Researcher: The target is an integrase DNA-binding domain-containing protein from Pasteurellaceae.

Target sequence: MPRTTKPLTNTEVERSKPKEKEYSLSDGNGLTLRIKPNGSKPWLFNYYHPITKKRTNAGLGTYPALSLAQARSIREEYRSFLAQDIATGT

Starting minibinder: SPYDGLTVRLDGVTLRARILSATPSLLLIRVRERDPGITYELMLDLDDQGRPVDATVRADVKEPVRRRFTVIDPNGREHTFDAVFRPQ

In silico complex, binder last:
């Protein structure tokens, strides 16, 4: 059975280099690091938004100010919240 | 945190929010209503100026409960919504 995503290592994140076009590295479970040509490396969390019912990317902060471990911790907080029965409001 | 001091008015009663997570796009907070003893968790969407614009709310309740929430950020900006909670 094929595997879907290997978790990132700190080394992969640290050594990621800007390229001519933007690209992403996936940690799985909705967390990605985007590497922009200008050198910015924002962390994004992808989830189904309970109100809009659409896939949504939330910006968590940028590497290295936000480390891989910190981004993972934030991802898990929101995943835990989203995994439960929820009410929505607007 | 720019959200230190954020409060939630719950049916007219102002409660302090505990910030569980703060990011540029999302805020996760906890508030506790002492009577009838319900803990609420709110995931707030933030606009590009950091203002709460939508809320997703979770609570475990023993019976159907309706509440009106007003989230008040430290700058006094408000976001109001209603939510209905049902027992599992």
């Amino acid at each position: 059975m094929p595997r879907t995503t290997k978790p990132l290592t700190n080394t992969e994140v640290e050594r990621s280099k800007p390229k001519e076009k933007e690209y992403s590295l996936s940690d799985g479970n909705g967390l990605t690091l985007r590497i922009k040509p200008n050198g910015s490396k924002p962390w994004l969390f992808n989830y189904y938004h309970p109100i809009t019912k659409k896939r949504t990317n939330a910006g968590l902060g940028t590497y290295p100010a936000l480390s891989l471990a910190q981004a993972r911790s934030i991802r898990e907080e929101y995943r835990s919240f989203l995994a439960q029965d929820i009410a929505t409001g607007t | 945190s720019p959200y230190d001091g954020l409060t939630v008015r719950l049916d007219g009663v102002t409660l302090r929010a505990r910030i569980l997570s703060a990011t540029p796009s999302l805020l996760l907070i906890r508030v506790r209503e002492r009577d009838p003893g319900i803990t609420y968790e709110l995931m707030l969407d933030l606009d590009d100026q950091g203002r709460p614009v939508d809320a997703t709310v979770r609570a475990d309740v023993k019976e159907p409960v309706r509440r009106r929430f007003t989230v008040i950020d430290p700058n006094g900006r408000e976001h109001t919504f209603d939510a209905v909670f049902r027992p599992q």

Modeller: All structures and outcomes here come from a model's predictions, not from laboratory measurements.

Researcher: What happens with L28Y+A83M+F85I?

Modeller: It is predicted to destabilize the complex severely. Binder Leu28 originally rests against target Tyr78 and Phe81, while binder Ala83 and Phe85 lie by target Ala87. A tyrosine might crowd that aromatic patch, but the candidate cannot be placed reliably, and no single replacement can be blamed. The parent sequence stays.

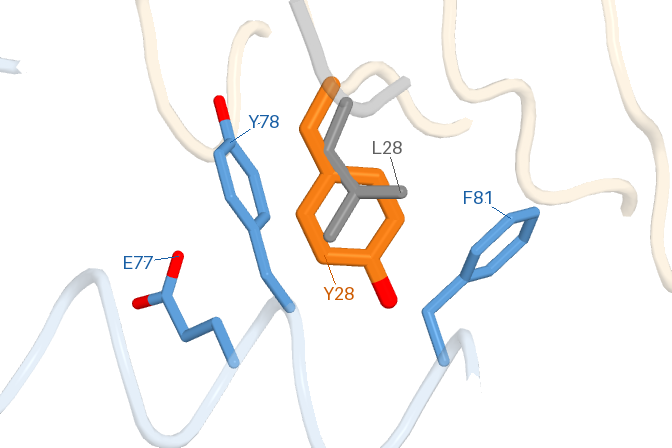
L28Y near target Glu77, Tyr78 and Phe81, with the old side chain gray, the new one orange and target residues blue. Here and below, any dashes link polar atoms that lie close in one sampled model; only those that persist from model to model count as bonds in the text.

Researcher: And D45E, in strand 5?

Modeller: This candidate outperforms the start in silico and becomes the parent sequence. Binder Asp45 hydrogen-bonds to target His49, whereas the longer glutamate only grazes target Thr56. Binder Asp54 takes over the bond to His49, a rearrangement that may explain the gain, although binder Leu26 loses contact with target Tyr47.

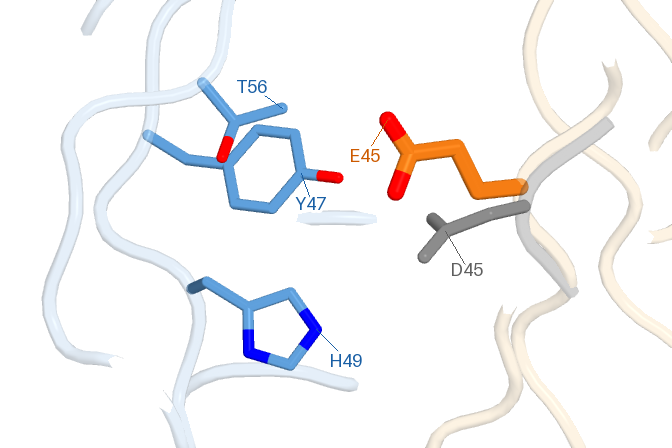
D45E near target Tyr47, His49 and Thr56.

Researcher: What about D54L, in strand 6?

Modeller: It is predicted to stabilize the complex and is carried forward. Binder position 54 trades its hydrogen bond for nonpolar contact with target His49 and Ile51, and binder Glu45 now bonds to His49. The histidine thus keeps a polar partner while the isoleucine gains a hydrophobic neighbor, a plausible source of the benefit.

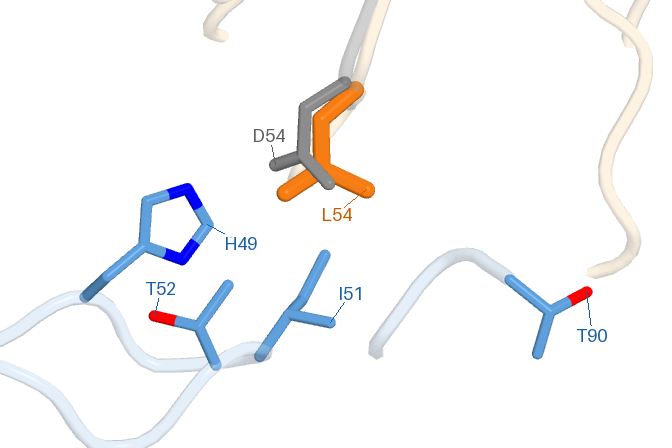
D54L near target His49, Ile51, Thr52 and Thr90.

Researcher: How does V57Y fare on that strand?

Modeller: It is inferior by the score and is dropped. Tyrosine keeps valine's backbone hydrogen bond to target Ala87 and lies along target Ala87, Thr88 and Gly89. However, the binder's own Phe81 loses contact with target Gly89 and Thr90, so the new ring may displace more useful packing.

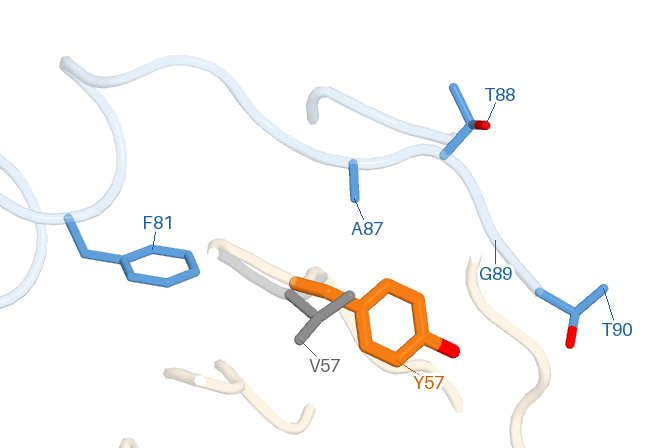
V57Y beside target Phe81 and Ala87 through Thr90.

Researcher: What comes of P24T+L27K+E45P?

Modeller: It underperforms badly in silico, with no trustworthy binding arrangement. In the parent sequence, Pro24 sits against target Leu60 and Gly61, Leu27 brushes target Tyr78, and Glu45 bonds to target His49. Proline at 45 cannot make that side-chain bond and could distort the strand, though its effect is not isolated.

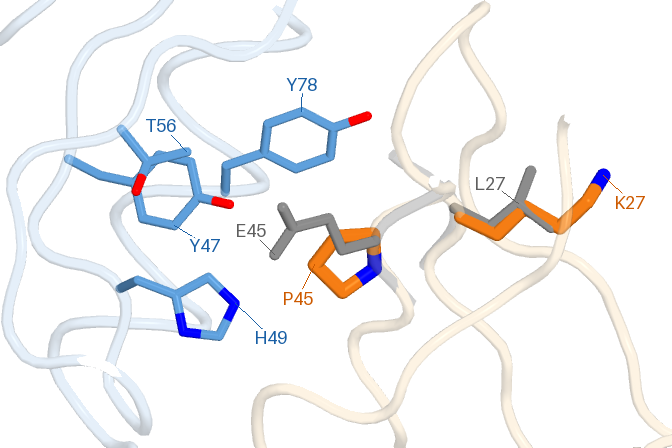
E45P and L27K near target Tyr47, His49, Thr56 and Tyr78.

Researcher: And L28V+L54R+D60S?

Modeller: This is far inferior by the score, and its placement is uncertain. Valine may be too short to reach target Tyr78 and Phe81 as binder Leu28 does, and arginine puts a charge where binder Leu54 meets target Ile51. Binder Asp60, in a loop, has no lasting target contact, but any of these replacements could contribute.

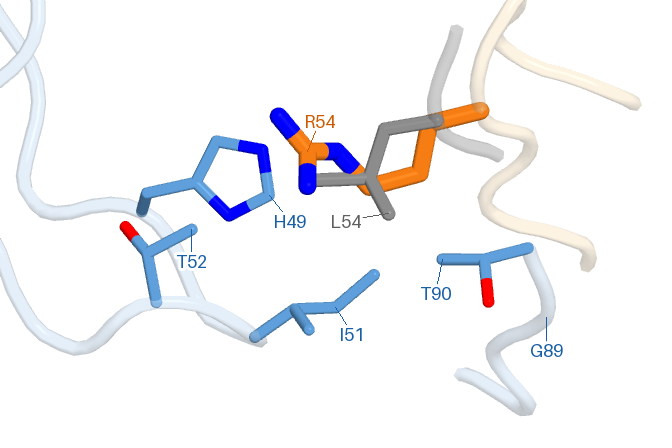
L54R near target His49, Ile51 and Thr52.

Researcher: Does V84D, in strand 8, matter?

Modeller: It is about level in silico, so the parent sequence stays. Both side chains only skim target Ala87, which may be why a charge is tolerated.

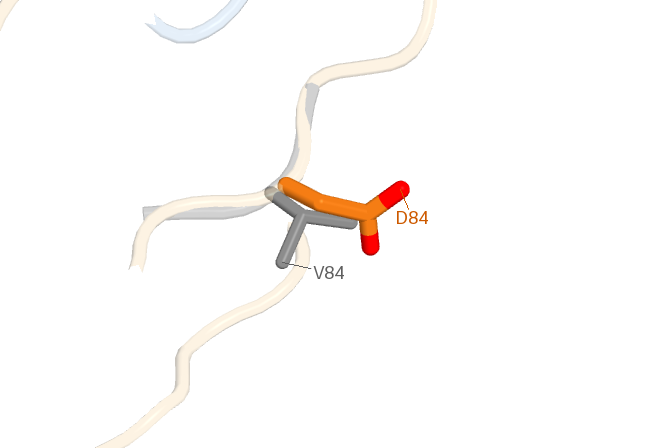
V84D, with no target residue close enough to draw.

Researcher: What does T23V do in strand 3?

Modeller: The score is essentially unchanged, and the candidate is set aside. Valine preserves threonine's branched shape and its packing against target Leu60 and Ile74. The hydroxyl's bond to the target Gly59 backbone disappears, as does the backbone bond from binder Leu26 to target Tyr78, apparently at little net cost.

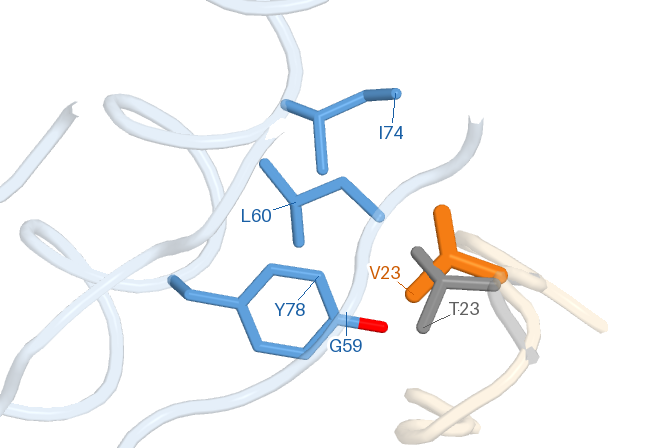
T23V near target Gly59, Leu60, Ile74 and Tyr78.

Researcher: And A83G, in strand 8?

Modeller: That is predicted to destabilize the complex. Alanine's light contacts with target Ala87 and Thr88 vanish, and binder Phe81 loses target Thr90. Glycine is flexible and a poor strand former, so it may loosen this part of the binder.

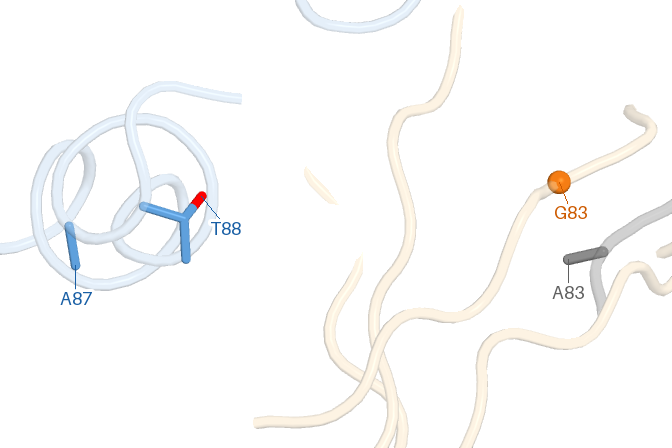
A83G beside target Ala87 and Thr88.

Researcher: How about T23V+E45D+F85L?

Modeller: It is superior by the score and becomes the parent sequence. Where binder Glu45 bonds only to target His49, Asp45 bonds to both Tyr47 and His49, and binder Leu26 regains target Tyr47. Binder Val23 keeps the packing on target Leu60 and Ile74, while binder Leu85 touches target Ala87 more lightly than phenylalanine does.

Researcher: Doesn't that reverse an earlier replacement?

Modeller: Yes, but binder position 54 is now leucine, and the shorter acid may fit better without another aspartate nearby. That remains an inference: T23V alone is neutral, and the effects of E45D and F85L are not separated.

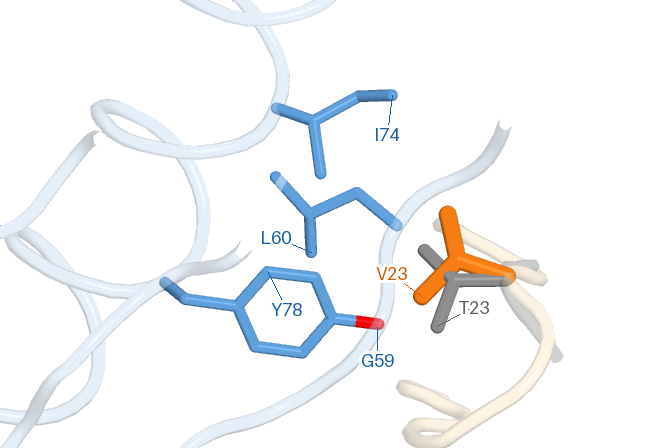
T23V among target Gly59, Leu60, Ile74 and Tyr78.

Researcher: What does P36R change?

Modeller: Predicted stability stays about the same, and it is not adopted. Neither proline nor arginine in this binder loop makes a persistent contact with the target.

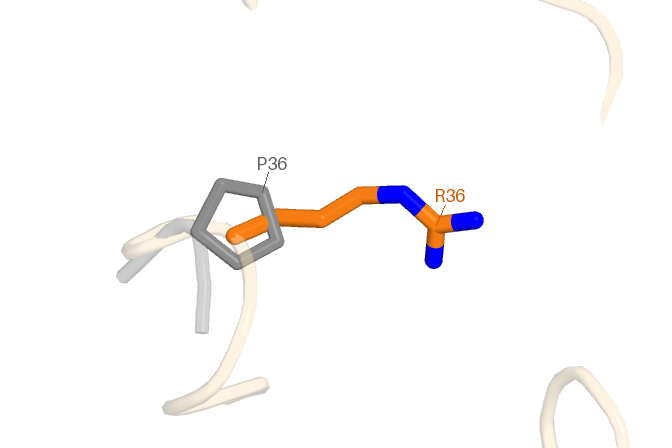
P36R, with no target residue within drawing range.

Researcher: And H79S?

Modeller: It roughly ties with the parent sequence in silico and is left out. This strand 8 position engages the target with neither the histidine ring nor the smaller serine.

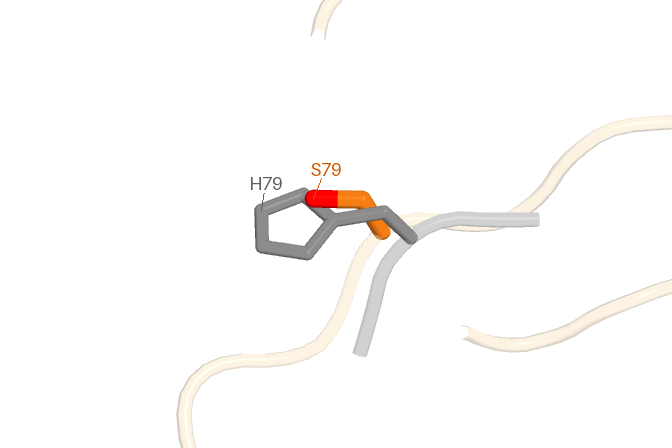
H79S, with no target residue near enough to show.

Researcher: What about A83V?

Modeller: The score hardly moves, so alanine stays. Valine sits more firmly against target Thr88, replacing faint contacts spread from target Ala87 to Gly89. Taken with the glycine result, this suggests that a methyl group is enough here.

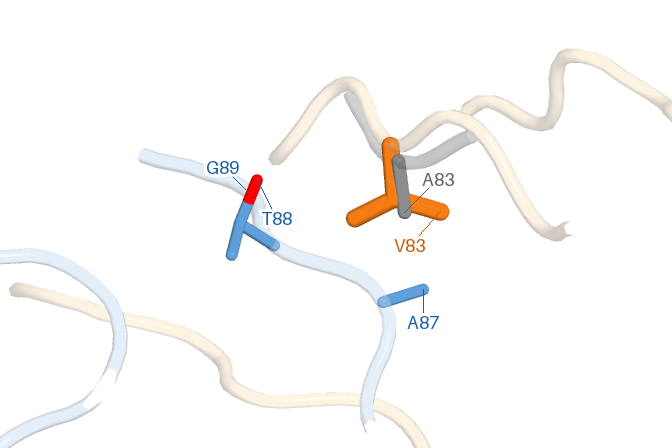
A83V beside target Ala87, Thr88 and Gly89.

Researcher: How does T56V, in strand 6, compare?

Modeller: It is comparable by the score and is not kept. Binder Thr56 nestles against target Pro50, Phe81 and Ile86, and valine retains these while adding target Ile51. The shared branched shape seems to matter more than the hydroxyl in this nonpolar setting.

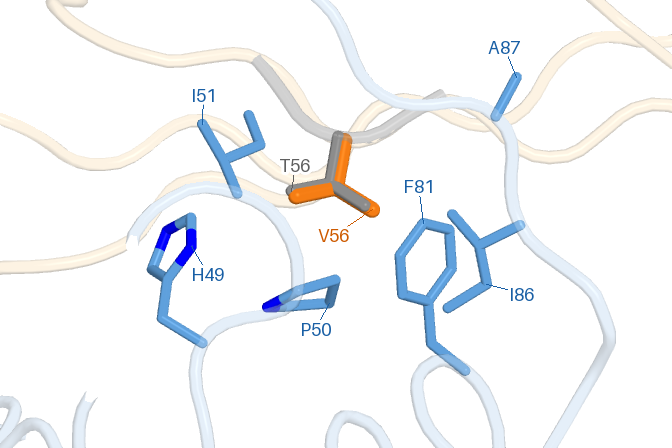
T56V among target Pro50, Ile51, Phe81 and Ile86.

Researcher: What follows from V23S+E41A+L85F?

Modeller: It is predicted to destabilize the complex greatly. Binder Ser23 bonds to the target Gly59 backbone but loses valine's contact with target Ile74. Nearby, binder Ser21 loses its bond to target Tyr78, and binder Ser25 its backbone pairing with target Gly59. Binder Ala41 still meets target Phe81, and binder Phe85 rests on target Ala87. Since threonine and valine both reach Ile74, serine's smaller size is a reasonable suspect, though the other replacements are not cleared.

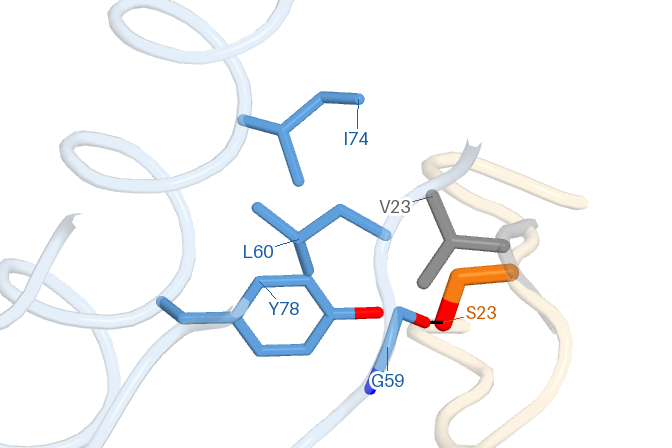
V23S near target Gly59, Leu60, Ile74 and Tyr78.

Researcher: And V84I?

Modeller: There is no appreciable difference in silico, and valine stays. Its slight contacts with target Ala87 and Thr88 fade with isoleucine, suggesting that they contribute little.

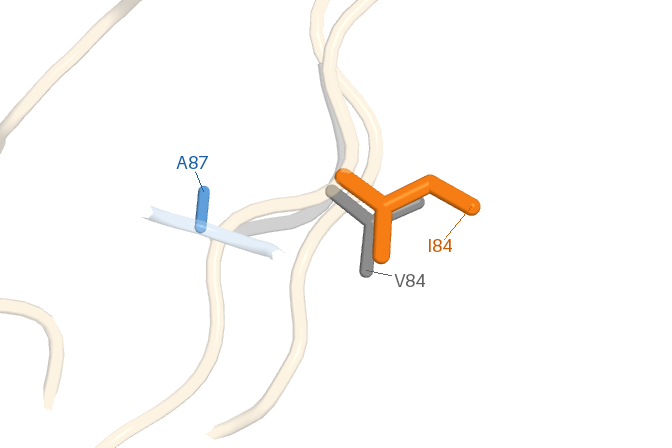
V84I near target Ala87.

Researcher: What about D82H, on the same strand?

Modeller: It is predicted to leave stability much as it is, and is not taken up. Binder position 82 pairs with target Thr90 through a backbone hydrogen bond, which histidine makes just as aspartate does.

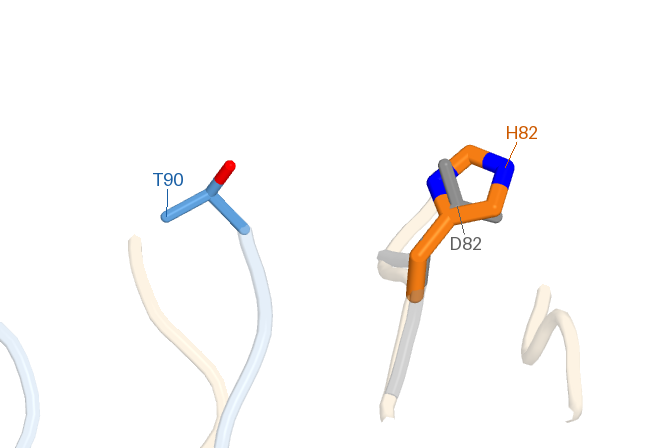
D82H beside target Thr90.

Researcher: How does V23S+I29V+T56S fare?

Modeller: It underperforms by a wide margin in silico and has no dependable docked structure. The serines remove carbon where binder Val23 meets target Leu60 and Ile74, and where binder Thr56 meets target Pro50, Phe81 and Ile86. Lost hydrophobic packing is a plausible cause, although binder Ile29, which makes no regular target contact, might matter to the fold.

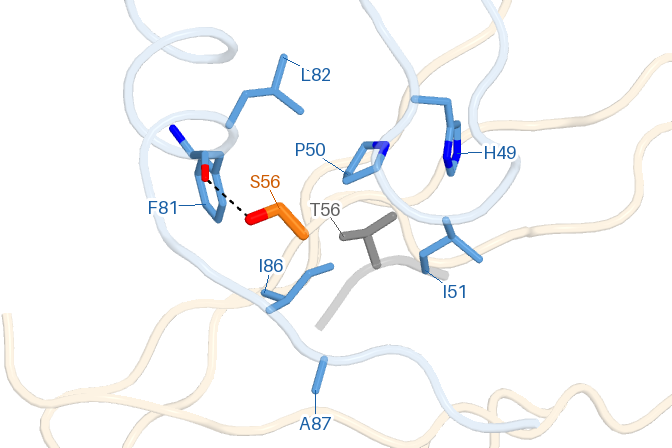
T56S among target Pro50, Phe81, Leu82 and Ile86.

Researcher: Which design is best overall?

Modeller: The one carrying T23V+D54L+F85L, with Asp45 restored. It is far superior to the start by the score, and its interface is predicted with confidence.

Final sequence: SPYDGLTVRLDGVTLRARILSAVPSLLLIRVRERDPGITYELMLDLDDQGRPVLATVRADVKEPVRRRFTVIDPNGREHTFDAVLRPQ

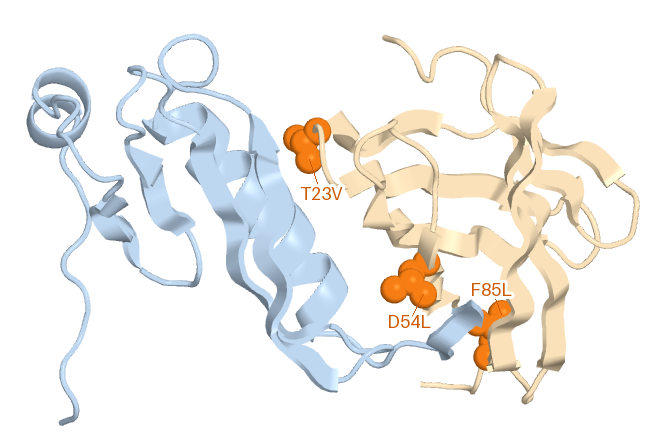
The whole final complex, with the target pale blue, the binder pale orange and side chains that differ from the start as orange spheres.

Researcher: What does this target want from a binder?

Modeller: The predictions favor hydrophobic cover for target Tyr78 and Phe81, supplied by binder Leu26, Leu28 and Met43. They also favor valine or threonine at binder position 23, against target Leu60 and Ile74, and at 56, against target Pro50, Phe81 and Ile86. Around target His49, the preferred combination is binder Leu54, reaching target Ile51, with binder Asp45 bonding to target Tyr47 and His49.

Backbone hydrogen bonds join binder Ser25, Val57 and Asp82 to target Gly59, Ala87 and Thr90, respectively, while binder Ser21 and Arg58 bond to target Tyr78 and Gln84. Binder positions 36, 79, 82 and 84 tolerate the replacements tried.

The predictions disfavor tyrosine at binder position 57 and glycine at 83. Serine at 23 or 56, proline at 45, arginine at 54 and a resized Leu28 also look risky, though that evidence comes only from combined replacements.